Q: The target is an HMA domain-containing protein from Lysobacter: MGHLPAPAGSPRSHDMLFDIATLKDEAAAGAIAQAILARDPAAQITVQLANRRVKVQGGELSEDDVLQAISAAGHIAVEAPPHSGEGSTCCGGCGG

The starting antibody Fv is: VH: EVQLQQSGPGLVKPSQTLSLTCAISGDSIDGNGKFPNWIRQSPSRGLEWLGRTRYRGYWLNDYAVSVKSRITINPDTSKNQFSLQLNSVTPEDTAVYYCARGIPRYGGGQLYDYFDVWGQGTMVTVSS VL: QAVVTQPASVSGSPGQSITISCTGTSSDVLRYNYVSWYQQHPGKAPKLIIYEDSKRASGISYRFSGSKSGNTASLTISGLQAEDEANYYCSSYNGEQSFGGGTKVTVL

Here is the predicted structure of the unmutated complex.
């Protein structure tokens, strides 16, 4: 049985996507982002205000931890599929 | 000096995803009050702003209404790059795509950009 | 929908002055929003020439000047030269960034 040890504290390598119906303005965006960052300062957060969607990259939090942080900010999130509306066959700069 | 260098394929089939990358040199993507933008140009639509990303402790993306359901702009601070993904393309998405640096100004309660540095442009053809 | 309109073309002889207009499609758009101007030669990316209505970008000749009165902005090119033959675009904002349709300048 092979094993692939990873460095302790390595950032997570996959994106988490959340749909938040109450993400209506920049104030909501800021509140949600700060609630997540308070628990995970290493996370990179991207808010798509027009689509009411939040992406969380890197950092240490699980999906459930992020959902709890968003709930603490007074919002309810639903996990979005990783490839929802983004096209599933594209890899970085390599094209299709 | 600040330069923007674009990369990505020039041919995409209908219904697939267009994906382009813009690398920034001479400046940091996340830390100086200047915003990455994507703009395209076609004979039928002229110059058309697609969207931008703004760093303010987190990334806030603004998208043009006409493409908001299909567009994703992704900043990548580790590579000092940002990308464009446009899903479900049709031949009407055929255009030269530019990345550009926006310098924001406030007026009338709104945030404007003027675009002082442009990438070289990428011709993207959507055809079967 | 267009936020600003421009004439399709303007021509002039070497040494003359020409003016390109940029008019808001709503009567107040340009009263409250900055205008920037871009020059584009064939096969090249647009290049910023004027920002904030009248400020010249770095390295741009003093022959280029911008102004705005009410809902109309103007780009004036004095001492017209062959290299000024290009397309010129104004840009402003009304909920989104928007560009005019462009004006082809021909030097006769």
């Amino acid at each position: 049985m092979g094993h692939l040890p990873a460095p302790a504290g390595s950032p997570r390598s996959h994106d988490m996507l959340f749909d938040i119906a109450t993400l209506k303005d920049e104030a909501a965006a800021g509140a949600i982002a700060q609630a997540i960052l308070a628990r995970d300062p290493a996370a990179q957060i991207t808010v798509q205000l027009a689509n009411r969607r939040v992406k969380v990259q890197g950092g240490e939090l699980s999906e459930d931890d992020v959902l709890q942080a968003i709930s603490a900010a007074g919002h309810i999130a639903v996990e979005a599929p990783p490839h929802s509306g983004e096209g599933s066959t594209c890899c970085g700069g390599c094209g299709g | 000096e600040v330069q923007l260098q674009q990369s990505g394929p020039g041919l995409v089939k209908p219904s697939q995803t267009l994906s382009l990358t813009c690398a920034i040199s001479g400046d940091s993507i996340d830390g100086n009050g200047k915003f990455p933008n994507w703009i395209r140009q076609s004979p039928s639509r002229g110059l058309e702003w697609l969207g931008r990303t703004r760093y303010r402790g987190y990334w806030l993306n603004d998208y043009a209404v006409s493409v908001k359901s299909r567009i994703t702009i992704n900043p990548d601070t580790s590579k000092n790059q940002f990308s464009l993904q446009l899903n479900s393309v049709t031949p009407e998405d055929t255009a030269v795509y530019y990345c550009a640096r926006g310098i924001p100004r406030y007026g009338g309660g709104q945030l404007y950009d003027y675009f002082d540095v442009w990438g070289q442009g990428t011709m993207v053809t959507v055809s079967s | 929908q267009a936020v600003v309109t421009q004439p399709a073309s303007v021509s002039g002889s070497p040494g003359q002055s020409i003016t390109i207009s940029c008019t808001g499609t709503s009567s107040d758009v340009l009263r409250y929003n900055y205008v920037s101007w871009y020059q584009q030669h064939p096969g090249k990316a647009p290049k910023l020439i004027i920002y904030e209505d009248s400020k010249r970008a770095s390295g741009i000749s003093y022959r280029f000047s911008g102004s705005k009165s009410g809902n109309t902005a103007s780009l004036t090119i004095s001492g017209l030269q062959a290299e000024d033959e290009a397309n010129y675009y104004c840009s402003s904002y009304n909920g989104e960034q928007s560009f005019g349709g462009g004006t082809k300048v021909t030097v006769l």

A: Every structure and outcome here is a computed prediction, and no binding has been measured.

Q: Numbering is sequential along each chain, with H: and L: marking the antibody's heavy and light chains and target residues unprefixed. What does the first step, H:Y58I, do?

A: H:Y58, in CDR-H2, lies against A29, G30, A33, I45 and V47 and hydrogen-bonds to the G30 backbone. The swap ranks far worse, leaving no reliable binding pose. Isoleucine has no hydroxyl and probably cannot span this patch of helix and strand as the ring does.

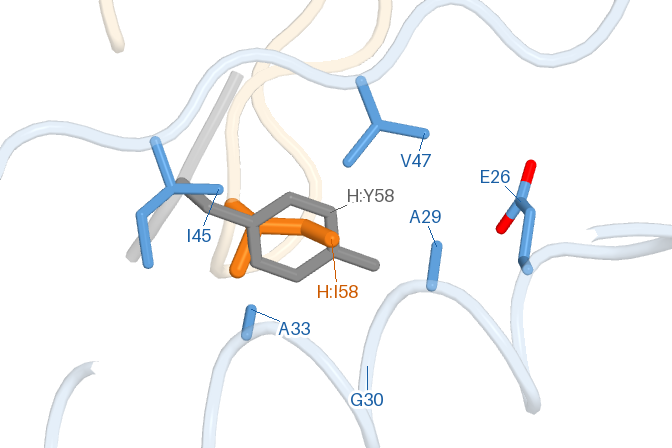
H:Y58I is shown with the old side chain gray, the new one orange, and target residues E26, A29, G30, A33, I45 and V47 blue. Each close-up shows one of several predicted models, with close polar atoms joined by dashes; the description keeps to bonds found in a majority of the models.

Q: What about H:R54P?

A: H:R54, also in CDR-H2, forms a salt bridge with E26. The variant is expected to be a much weaker binder, and its placement is uncertain. Proline removes the charge and may also distort the backbone.

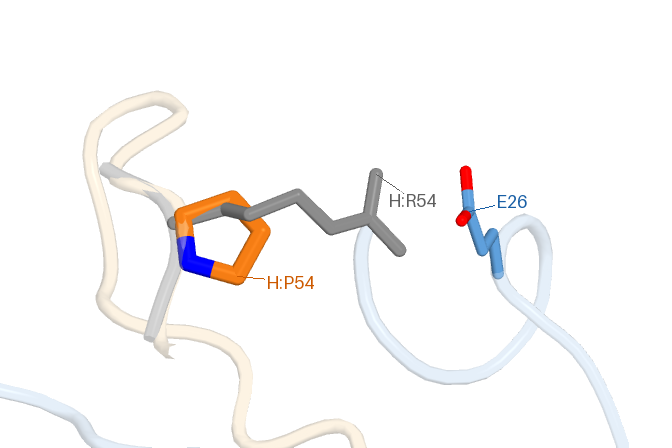
H:R54P is shown with E26.

Q: And H:R54N/H:L60Y?

A: H:R54 pairs with E26, while H:L60 in the same loop rests on E26 and V47. This step is far inferior by the score, with no dependable pose. Lost charge or crowding by tyrosine could be responsible.

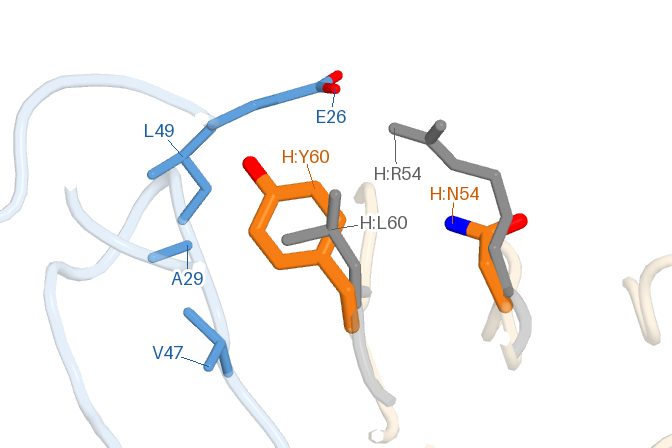
H:R54N/H:L60Y is laid onto the earlier pose beside E26, A29, V47 and L49.

Q: How does H:R54G/H:Y58D fare?

A: It replaces an E26 partner and the ring covering the patch around G30. It ranks far worse, and the complex is poorly defined. Plausibly, glycine loosens the loop while aspartate is costly to bury against nonpolar residues.

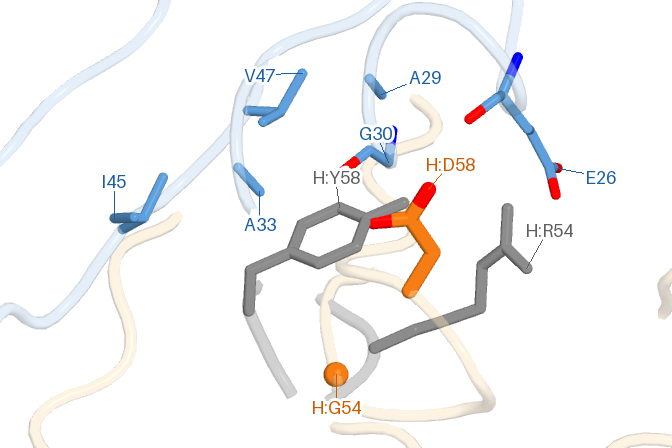
H:R54G/H:Y58D is overlaid on the earlier pose with E26, A29, G30, A33, I45 and V47.

Q: What happens with H:Y58R?

A: Arginine replaces that same ring and its hydrogen bond to G30. Predicted binding is much weaker, with no trustworthy arrangement of the partners. A flexible, charged side chain seems a poor substitute on this largely nonpolar surface.

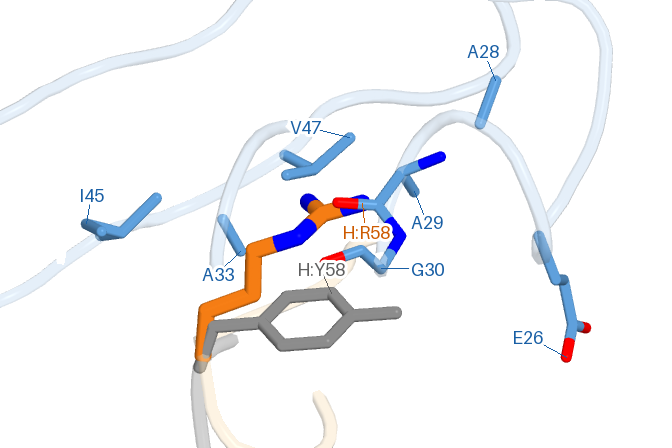
H:Y58R is placed on the earlier pose near target residues including A29, G30, A33, I45 and V47.

Q: And H:Y106E?

A: H:Y106, in CDR-H3, makes no consistent contact with the target. The swap ranks better and is carried forward in the best design so far. Glutamate makes no lasting contact either, so the contacts do not explain the gain.

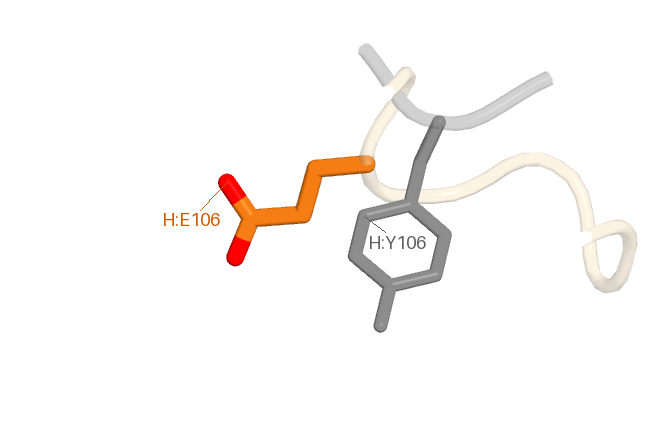
H:Y106E is shown with no target residue near enough to draw.

Q: What does H:R56N/H:L60D do?

A: H:R56, in CDR-H2, makes another salt bridge to E26, and H:L60 now touches E26, V47 and L49. The pair is far inferior by the score and cannot be placed reliably. Removing a positive charge and putting an acid near E26 probably creates repulsion while sacrificing nonpolar packing.

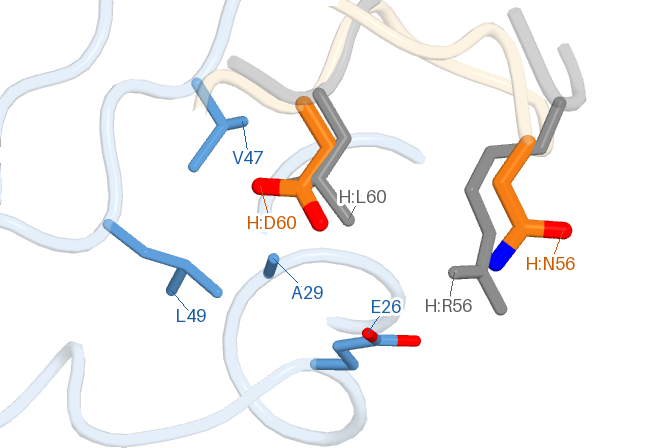
H:R56N/H:L60D is laid onto the earlier pose beside E26, A29, V47 and L49.

Q: How about H:R54L/H:G108S?

A: H:R54 bridges to E26, whereas H:G108 in CDR-H3 has no regular target partner. This step ranks worse. Neither new residue keeps hold of the target, so the missing salt bridge is a likely cause, though the swaps are not separated.

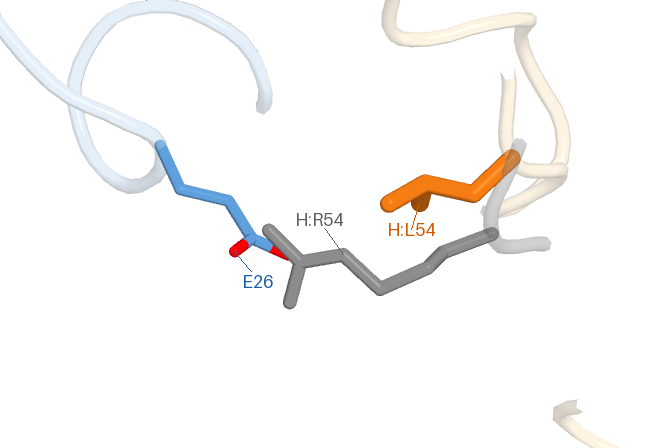
H:R54L is shown with E26.

Q: And H:G31N?

A: H:G31, in CDR-H1, has no stable contact with the target. The ranking is essentially unchanged, and glycine stays. Asparagine finds no steady partner either, which may be why it matters little.

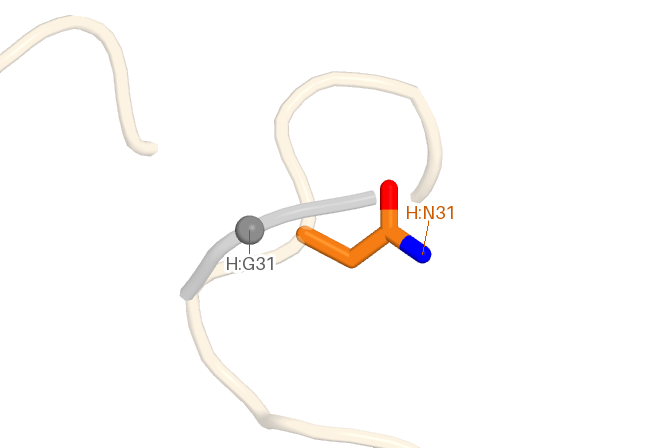
H:G31N is shown with the old binder laid onto the new pose and no target residue within drawing range.

Q: What comes of H:R56K/H:L60F?

A: H:R56 pairs with E26, and H:L60 sits against E26, V47 and L49. A much weaker binder is predicted. Yet lysine keeps the salt bridge, and phenylalanine keeps leucine's contacts and adds A29. The contacts alone do not explain the drop, though side-chain shape may matter.

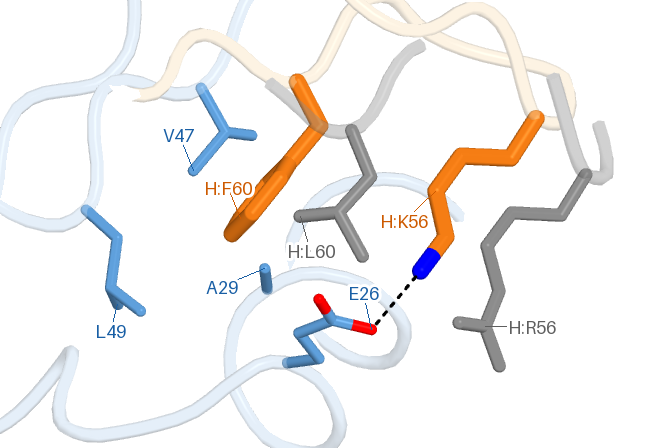
H:R56K/H:L60F is shown with E26, A29, V47 and L49.

Q: What about H:G33E/L:Q97M?

A: Neither H:G33 in CDR-H1 nor L:Q97 in CDR-L3 consistently touches the target. The pair is superior by the score, and both swaps are kept. The new residues form no steady contacts, leaving the cause and each swap's share unclear.

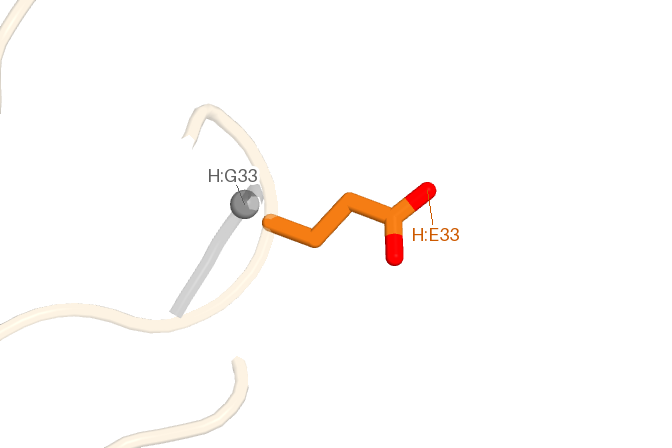
H:G33E is shown with the old binder laid onto the new pose and no target residue close enough to include.

Q: And H:I29V/L:N33Q?

A: H:I29 in CDR-H1 and L:N33 in CDR-L1 both lack persistent target contacts. This step ranks better and becomes the best design so far. Valine and glutamine lack them too, so any benefit is presumably indirect, perhaps through loop shape.

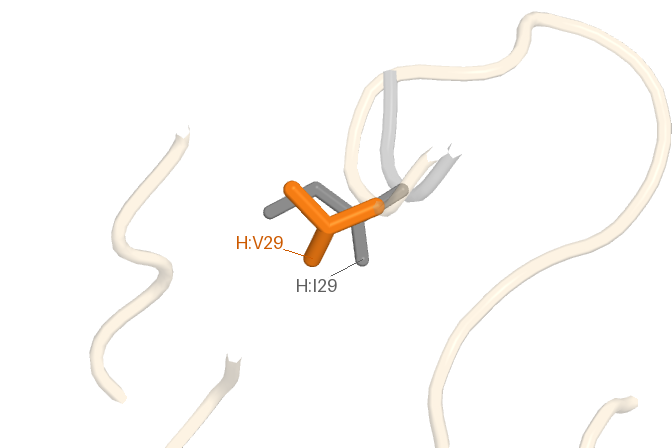
H:I29V is shown with no target residue near enough to draw.

Q: How does H:R56H/H:N61I do?

A: H:R56 bridges to E26, and H:N61 in CDR-H2 makes backbone-to-backbone hydrogen bonds with V47 and L49. The result ranks far worse. Histidine only grazes E26, while isoleucine keeps the backbone bonds and leans on T46. Elsewhere, H:L60 gains contact with L49, H:W59 loses its packing on Q44, and framework residue H:N74 loses its hydrogen bond to K55. Histidine, shorter and mostly neutral, probably serves E26 poorly, though either swap could contribute.

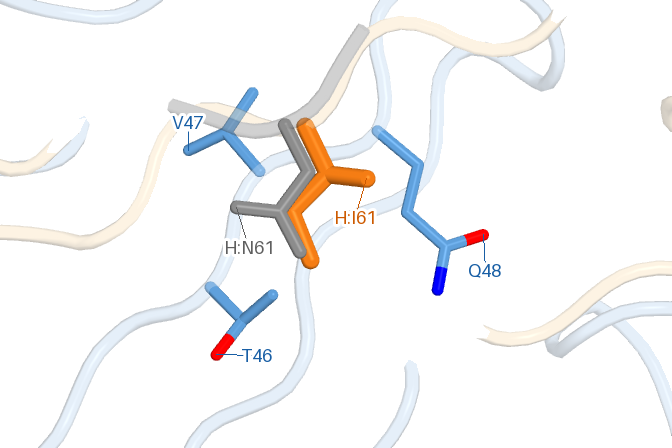
H:N61I is shown with T46, V47 and Q48.

Q: What about H:R54K/H:G57N?

A: H:R54 pairs with E26, and H:G57 in CDR-H2 just brushes L37. By the score, the variant is far inferior. Both contacts survive, but framework residue H:K68 loses its hydrogen bond to the A50 backbone. That hardly explains so large a fall; arginine's geometry or glycine's backbone freedom may be important.

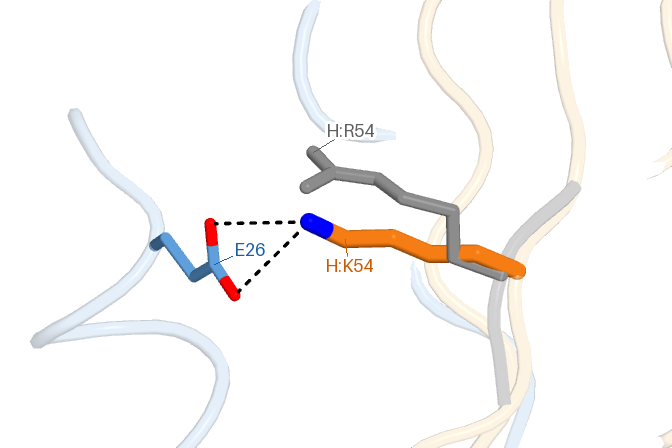
H:R54K is shown with E26.

Q: And H:R56K/H:Y58K?

A: These replace an arginine paired with E26 and the tyrosine lying across helix and strand. Binding is expected to be much weaker, and no clear pose emerges. Losing the ring is a plausible cause, given the single swaps at H:Y58, but H:R56K may also hurt.

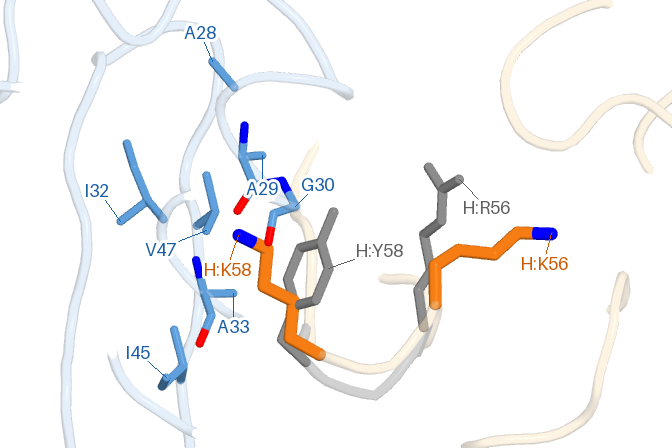
H:R56K/H:Y58K is overlaid on the earlier pose near target residues including A29, G30, A33, I45 and V47.

Q: What does H:R54G/H:G57I do?

A: The old residues supply a salt bridge to E26 and a faint contact with L37. The step ranks far worse, with the antibody's position uncertain. Besides the lost charge, a branched side chain in place of glycine may strain the loop.

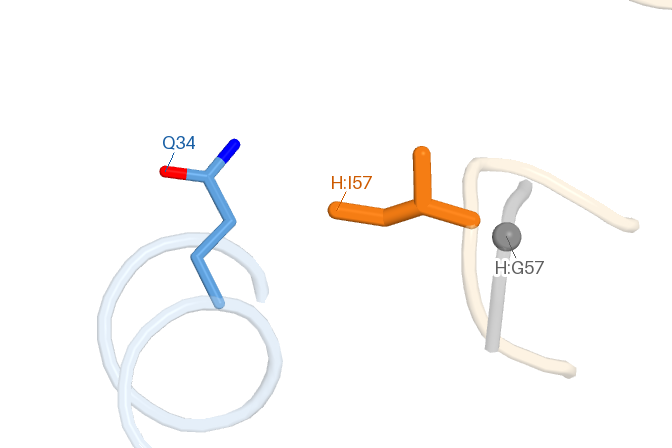
H:G57I is shown with Q34.

Q: And H:G57D/H:Y58T?

A: H:G57 skims L37, and H:Y58 covers the patch around G30. The pair is far inferior by the score and yields no credible pose. Threonine is probably too small to replace the ring, and aspartate may sit poorly near nonpolar L37.

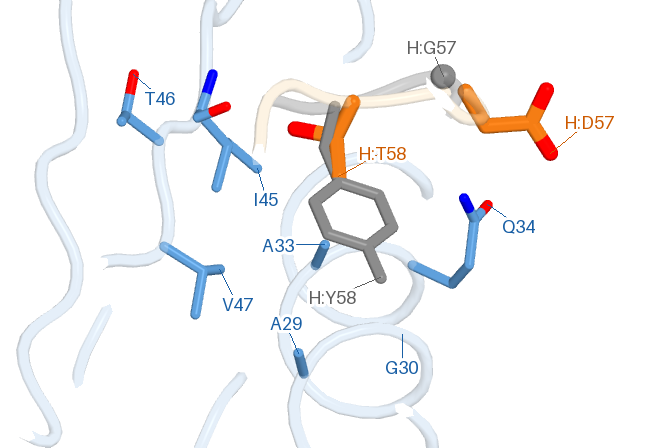
H:G57D/H:Y58T is laid onto the earlier pose with A29, G30, A33, Q34, I45, T46 and V47.

Q: Which design is best overall?

A: The one carrying H:I29V/H:G33E/H:Y106E/L:N33Q/L:Q97M, which ranks far better than the start and has a confidently predicted interface: VH: EVQLQQSGPGLVKPSQTLSLTCAISGDSVDGNEKFPNWIRQSPSRGLEWLGRTRYRGYWLNDYAVSVKSRITINPDTSKNQFSLQLNSVTPEDTAVYYCARGIPREGGGQLYDYFDVWGQGTMVTVSS VL: QAVVTQPASVSGSPGQSITISCTGTSSDVLRYQYVSWYQQHPGKAPKLIIYEDSKRASGISYRFSGSKSGNTASLTISGLQAEDEANYYCSSYNGEMSFGGGTKVTVL

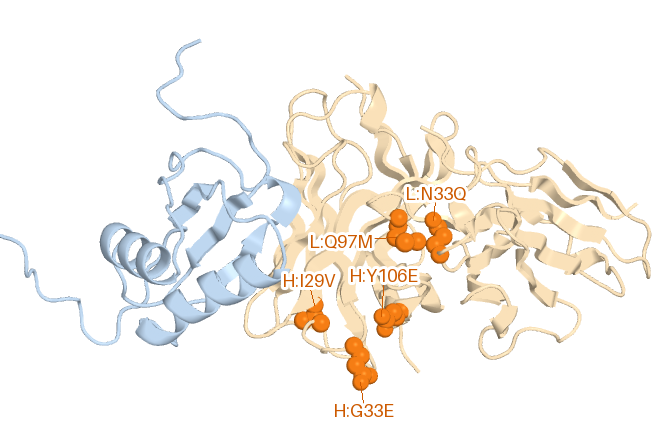
The final complex is shown with the target pale blue, the binder pale orange and the side chains that differ from the start as orange spheres.

Q: What does this target want from a binder?

A: The predictions favor an interface carried by CDR-H2. They prefer arginines at H:R54 and H:R56 for E26, tyrosine at H:Y58 for the G30 backbone and surrounding nonpolar patch, and leucine at H:L60 against E26 and V47. Glycine appears to suit H:G57, though the evidence there, as at H:R56 and H:L60, comes only from paired swaps.

H:W59 and H:N61 pair their backbones with I45, V47 and L49, and the tryptophan's broad ring covers Q44 and T46. The framework extends the modelled interface, with H:Y63 on Q48, H:K68 at A50 and N51, H:S69 at S88, H:T72 on E86 and H:N74 at K55, although no swap tests these framework positions.

The predictions disfavor removing the H:Y58 ring, putting an acid near E26 or replacing either arginine. Even the pairs that keep a salt bridge through lysine rank far worse. They favor leaving CDR-H2 intact and varying the other loops, where all the gains arise without steady target contact from the swapped residues.